Scientist: The target is a macro domain-containing protein, with this sequence: MKIEYVKGDATAPTGDGQKIIVHVCNDLGKWGKGFVLAISRRWKTPEKAYRAAYAGASQALALGDVQFVAVDGSITVANMIGQHGIRRQNSKTAPPIRYPAIRQGLQTIADYALAHQASIHMPRIGCGLAGGKWEEIEALINETLLATGVSVVVYDY

The starting design is a 66-residue minibinder: EVLEELRSFSPEELEFARSYARAYLSGDFVFTLRPSQRKIRRRFFRFLRELLRRGLEIEDFLRRLQ

Co-folded model of the target and the binder:
Amino acid sequence: MKIEYVKGDATAPTGDGQKIIVHVCNDLGKWGKGFVLAISRRWKTPEKAYRAAYAGASQALALGDVQFVAVDGSITVANMIGQHGIRRQNSKTAPPIRYPAIRQGLQTIADYALAHQASIHMPRIGCGLAGGKWEEIEALINETLLATGVSVVVYDY
Amino acid sequence: EVLEELRSFSPEELEFARSYARAYLSGDFVFTLRPSQRKIRRRFFRFLRELLRRGLEIEDFLRRLQ
């Protein structure tokens, strides 16, 4: 089993059945740049749920947590907390991406996807503002999602 | 069989399952899973996979859990 790479929009995933859109969120409650804007153009509820956790409506989301938000009958957005901070303030330190948190989050997503017979759909997560390397993310996807039999589609826009 | 496995759930596992059911049945599903919950969620999700394998409806089961 291997990752399927397609040209397309990860916020308009294709295929039958339940679909989970996976992306990486920070641990600061900031939702203002990158793929999250594409999500908010389609559905407002993933952003609302993410922000509500940091506004005291529930326990704040920490590295490795995954918040699942259903956006229609067949699509769920997984807000995976996989980066610490944002890049601007810590240019001398490691990039915001946290690979151990992403491993934990993808393992959680695998468990959820198996229970719901869902396929995984994503952009090249963690590689933009988070500063990650796709080679590392691809290895994590193989070890967590593919190793358990969960199908993965990566969308190049 | 399926019901017998449910009887073996601890109070903590049942509380997780009921919390999940409330979120799932609310119509506006939002639910956070944390790394610390790995053992509990894997047991509960294995149970859900077994329901699906037998052709049972997850929603029907979750309603009865309330």

Where do they meet?

Colleague: A short binder strand pairs with the target strand around V66 and F68, while binder helices face the target helix running from Q104 to H116. The structures and binding outcomes here are all computed, not measured.

Scientist: Each round mutates the best design so far, initially the starting binder. Would F29→M with L33→M bind better or worse?

Colleague: Worse, by prediction. Both keep their backbone hydrogen bonds. M33, on the strand, gains contact with target Y112, but M29, in the preceding loop, loses it. A flexible methionine may replace the ring poorly, though either mutation could be responsible.

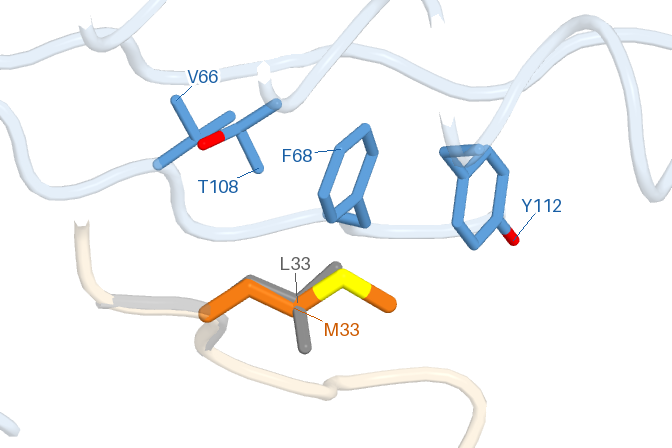
Binder L33→M near target V66, F68, T108 and Y112, with the old side chain gray, the new one orange and target residues blue. Dashes in these pictures mark polar contacts in a single prediction; some don't hold up in repeat predictions, and the text doesn't count them.

Scientist: If the binder acquires Y24→L and F45→Y, which way does binding move?

Colleague: Downward, most likely. L24, in helix 2, gains contact with target H116, as does binder Y20. Y45, in helix 3, still lies against target D111, Y112 and A115, but binder R49 loses target L114 and A115. The added hydroxyl may disturb how that helix sits.

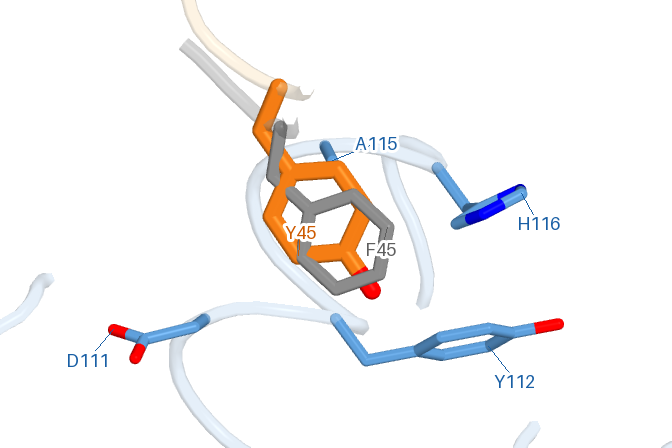
Binder F45→Y beside target D111, Y112, A115 and H116.

Scientist: What do R7→D and L33→V do to the interaction?

Colleague: They are predicted to tighten it, giving a new best design so far. Position 7, in helix 1, has no steady target contact either way. V33 keeps the backbone bond to target V66 and the packing against F68 and T108, while binder Y20 settles against target H116. Valine favors strands and might steady this one, but neither mutation is tested alone.

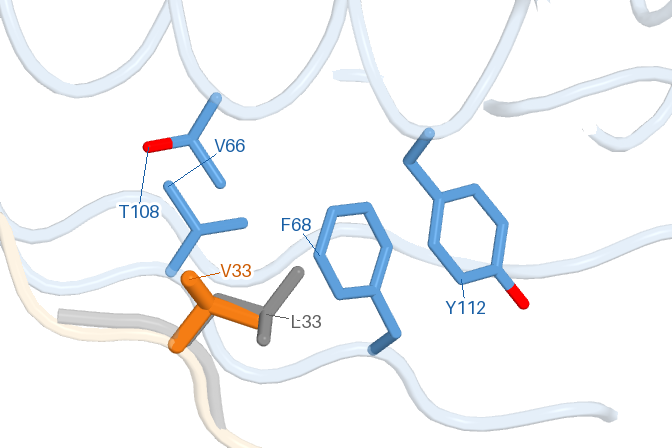
Binder L33→V beside target V66, F68, T108 and Y112.

Scientist: Would R34→T with R42→E be a gain or a loss?

Colleague: A predicted loss. In the loop after the strand, T34 gives up arginine's salt bridge to target D65 and its contact with Q59. In helix 3, R42 only grazes target D111, but E42 puts a negative charge beside it. Both changes plausibly suit these acidic residues poorly.

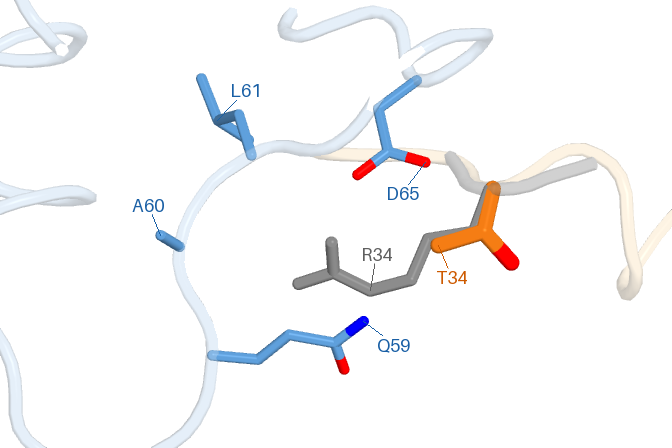
Binder R34→T near target Q59, L61 and D65.

Scientist: What happens with F31→M and F45→I?

Colleague: Binding likely drops sharply. M31 keeps the strand's backbone bond to target F68, but I45 touches only A115, losing D111 and Y112. Isoleucine probably cannot cover the breadth of helix that the ring does.

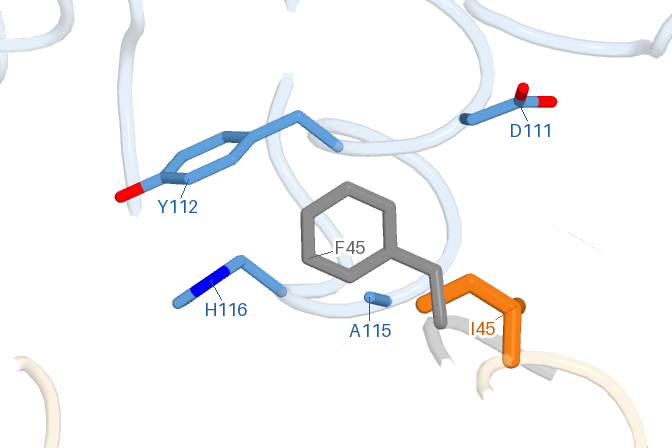
Binder F45→I near target D111, Y112 and A115.

Scientist: How does the Y20→L, F45→T variant compare?

Colleague: It is predicted to bind far more weakly. No reliable bound arrangement emerges, so the new contacts are unknown. The lost rings, Y20 in helix 2 against target H116 and F45 against D111, Y112 and A115, may jointly brace the binder on that helix.

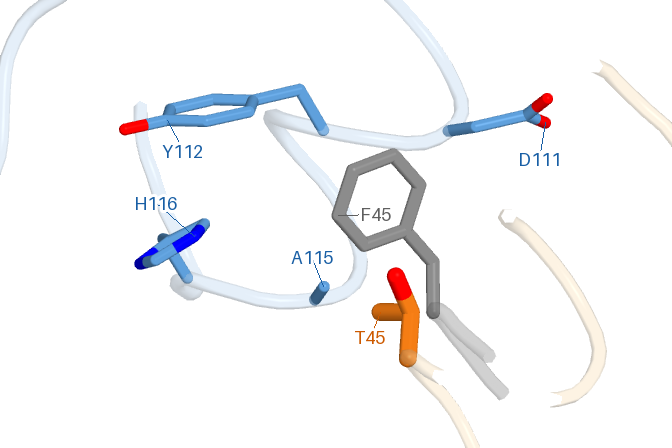
Binder F45→T with target D111, Y112, A115 and H116.

Scientist: Is F29→Y with F31→W better or worse?

Colleague: Worse, in the prediction. The backbone bonds survive, and W31 picks up target Y112 while Y29 loses it, keeping A70. Larger aromatics may fit less well here, even with Y112 still covered.

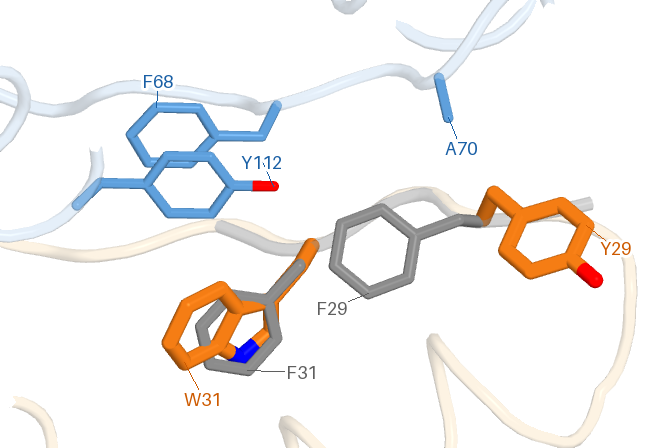
Binder F29→Y and F31→W beside target F68, A70 and Y112.

Scientist: Where would Y20→I and F29→I move binding?

Colleague: Far downward, most likely. I20 loses its hold on target H116, and I29 loses Y112. Binder Y24 takes over the hydrogen bond and packing at H116, and F31 now leans on target F68, but these gains apparently cannot compensate.

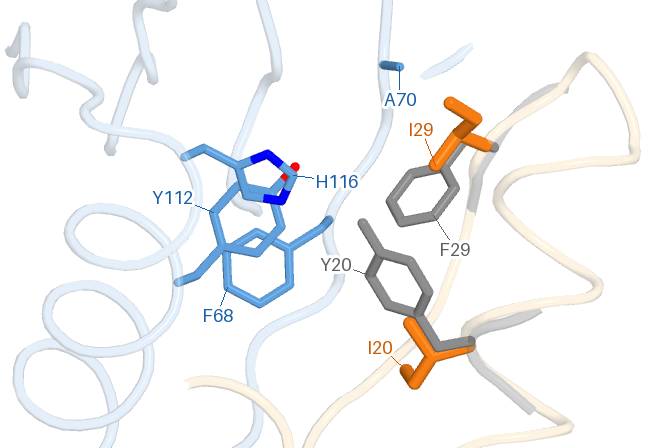
Binder F29→I and Y20→I near target F68, A70, Y112 and H116.

Scientist: What do R34→K and F45→A do?

Colleague: They are expected to loosen the interaction greatly. K34 preserves the salt bridge to target D65 but loses Q59. A45 retains only target D111, and its lone methyl group probably leaves a gap over Y112 and A115.

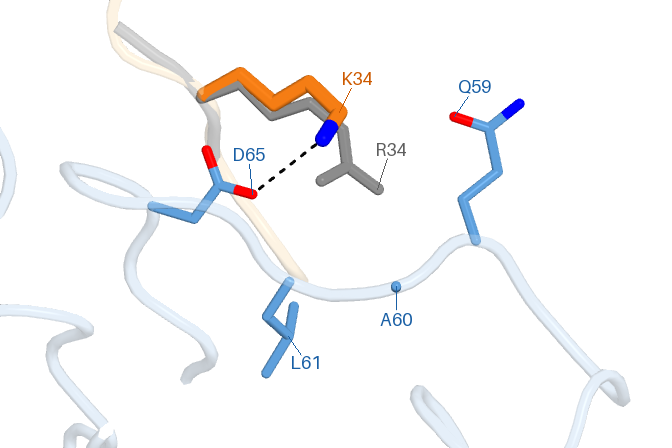
Binder R34→K near target Q59, L61 and D65.

Scientist: Are L52→F and F61→V a gain or a loss?

Colleague: A predicted gain, and both join the best design so far. In helix 3, L52 only brushes target A115, whereas F52 rests against A115 and H116. Binder Y20 shifts its packing from target H116 to Y112, keeping its hydrogen bond. Position 61, in helix 4, has no steady target contact before or after. The wider ring at 52 is the plausible cause, though it is not isolated.

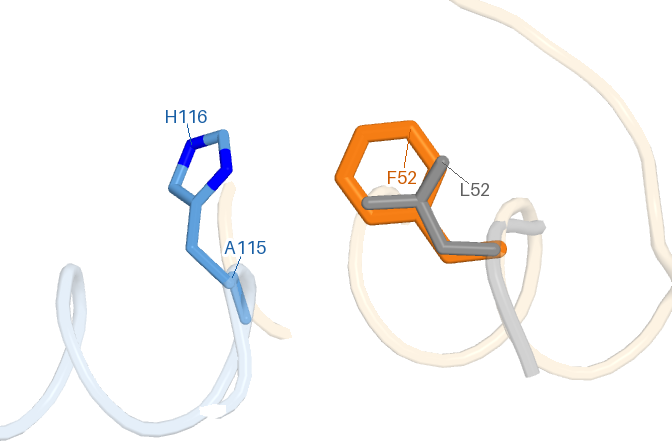
Binder L52→F beside target A115 and H116.

Scientist: What happens to binding with Y20→L and F45→P?

Colleague: It likely falls steeply, and no trustworthy placement of the binder emerges. Both replaced rings lie against target Y112 in the best design so far. Proline also lacks the backbone hydrogen a helix needs, so it may distort helix 3.

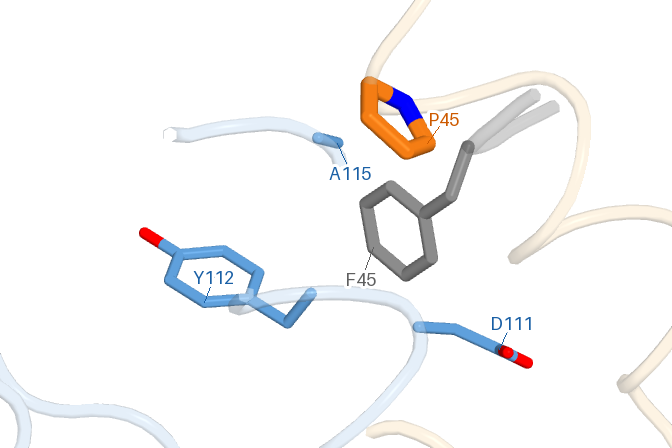
Binder F45→P with target D111, Y112 and A115.

Scientist: How does F29→Y with R34→K bind?

Colleague: More weakly, by prediction. Y29 again loses target Y112, and K34 again keeps the D65 salt bridge but loses Q59. Even these conservative swaps shed contacts, which suggests that shape matters alongside ring character and charge.

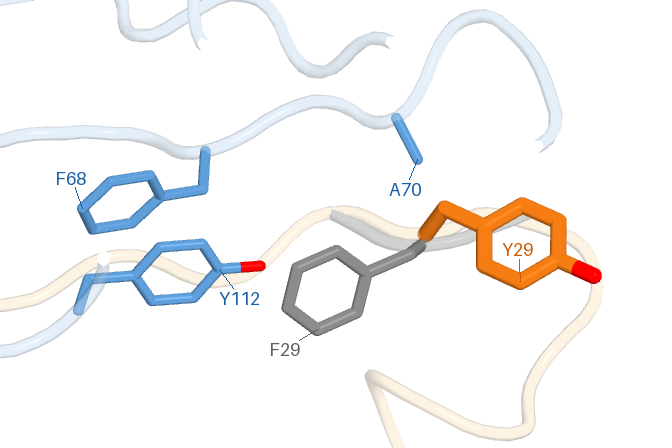
Binder F29→Y near target F68, A70 and Y112.

Scientist: Would F31→D with F52→W bind better or worse?

Colleague: Far worse, in the prediction, with no dependable complex to inspect. Aspartate is a poor strand former and may upset the pairing with target F68, while tryptophan could crowd A115 and H116. Both explanations are conjecture.

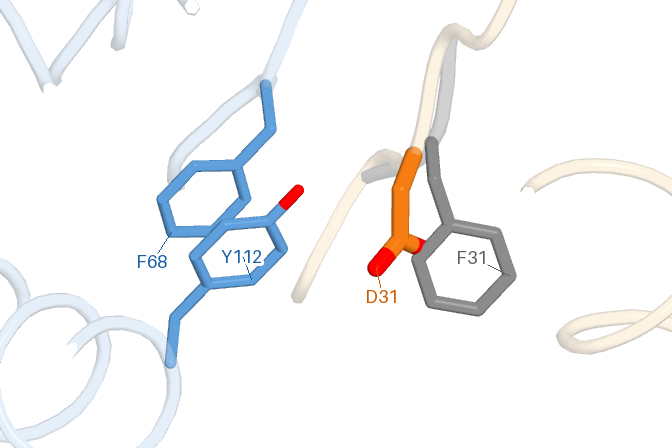
Binder F31→D with target F68 and Y112.

Scientist: Which way do D28→G and E50→R move binding?

Colleague: Probably nowhere. Neither position, 28 in a loop or 50 in helix 3, steadily touches the target before or after. Binder R34 adds a hydrogen bond to the backbone of target Q59 without evident benefit, and the mutations are not kept.

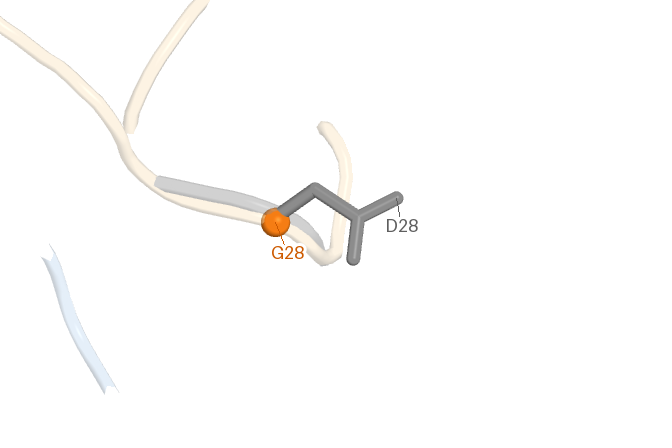
Binder D28→G, with no target residue close enough to draw.

Scientist: What do R34→F and R41→Q do to the interaction?

Colleague: They are predicted to loosen it. F34 still touches target Q59 and D65 but cannot form a salt bridge. Q41, in helix 3, trades its salt bridge to target D111 for a hydrogen bond and loses the one to T108. Binder R38 gains contact with target Q107, which seemingly does not offset the missing charges.

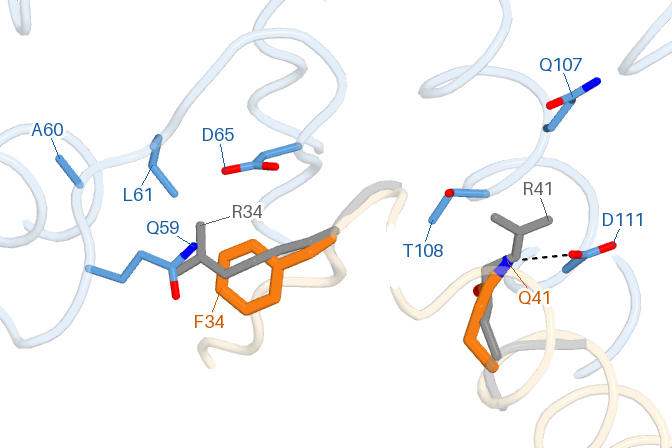
Binder R41→Q and R34→F near target Q59, D65, Q107, T108 and D111.

Scientist: Would Y20→F with P35→E be a gain or a loss?

Colleague: Neither, by prediction, so they are not kept. F20 stays against target Y112 without the hydrogen bond to H116. In the loop, E35 keeps target G64 and Q104 and hydrogen-bonds to D65 through backbone. Elsewhere, binder R34 and R41 gain contacts, while F45 loses target A115 and F52 loses H116. The ring at 20 may matter more than its hydroxyl, though gains could be masking a cost.

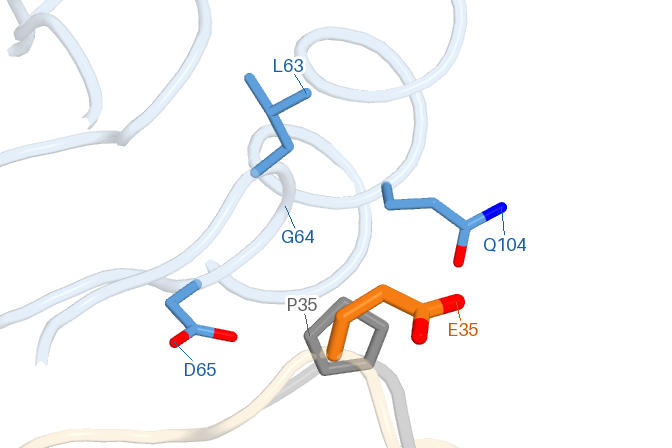
Binder P35→E near target G64, D65 and Q104.

Scientist: What happens with R41→L and R42→D?

Colleague: Binding likely goes down a long way. L41 touches target D111 but loses the salt bridge and its hold on T108, and D42 brings a like charge close to D111. Binder R38 forms a replacement bridge, yet Y20 loses target Y112 and F52 loses H116. Repulsion may be unsettling the packing along that helix.

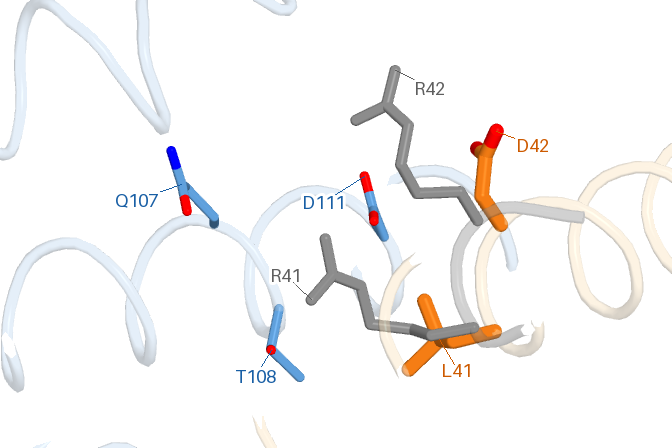
Binder R41→L and R42→D near target Q107, T108 and D111.

Scientist: How does the V30→S, F31→L variant bind?

Colleague: Far more weakly, according to the prediction. V30 nestles against target A49, Q67 and V69, which the smaller, polar serine only skims. L31 keeps the backbone bond to target F68, but binder Y20 and R41 lose packing on target Y112 and D111, respectively. Backbone pairing alone seems insufficient to seat the strand.

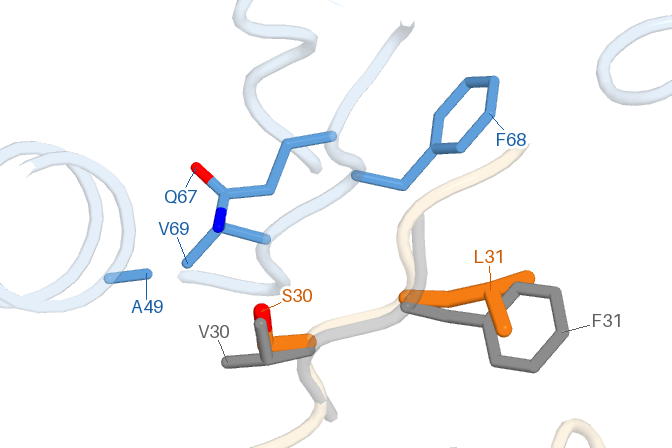
Binder V30→S and F31→L beside target A49, Q67, F68 and V69.

Scientist: Which design is best overall?

Colleague: The one carrying R7→D, L33→V, L52→F and F61→V. It is predicted to bind far better than the start, with a confidently modelled interface: EVLEELDSFSPEELEFARSYARAYLSGDFVFTVRPSQRKIRRRFFRFLRELFRRGLEIEDVLRRLQ

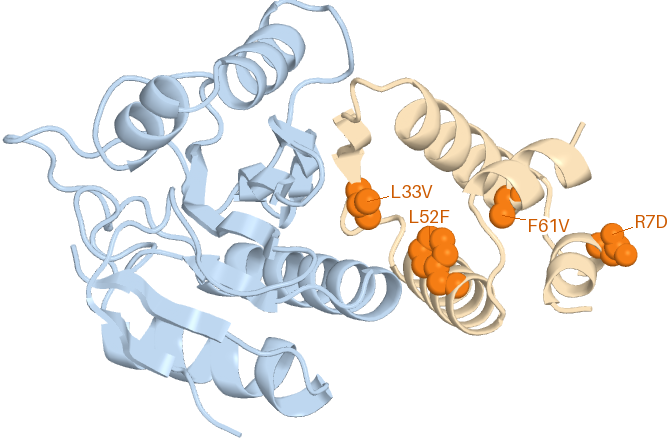
The final complex, with the target pale blue, the binder pale orange and side chains differing from the start as orange spheres.

Scientist: What does this target want from a binder?

Colleague: The predictions favor backbone pairing with target V66, F68 and A70, using phenylalanine at binder positions 29 and 31 and valine at 30 and 33. They favor aromatic rings at binder 20, 45 and 52 over target Y112, A115 and H116, with phenylalanine at the latter two, and arginines at 34 and 41 facing target D65 and D111.

Because the mutations come in pairs, individual preferences remain inferences. The predictions argue against shrinking the rings at 20 and 45, replacing either phenylalanine at 29 or 31, making 30 small and polar, or putting an acid at 42 beside target D111.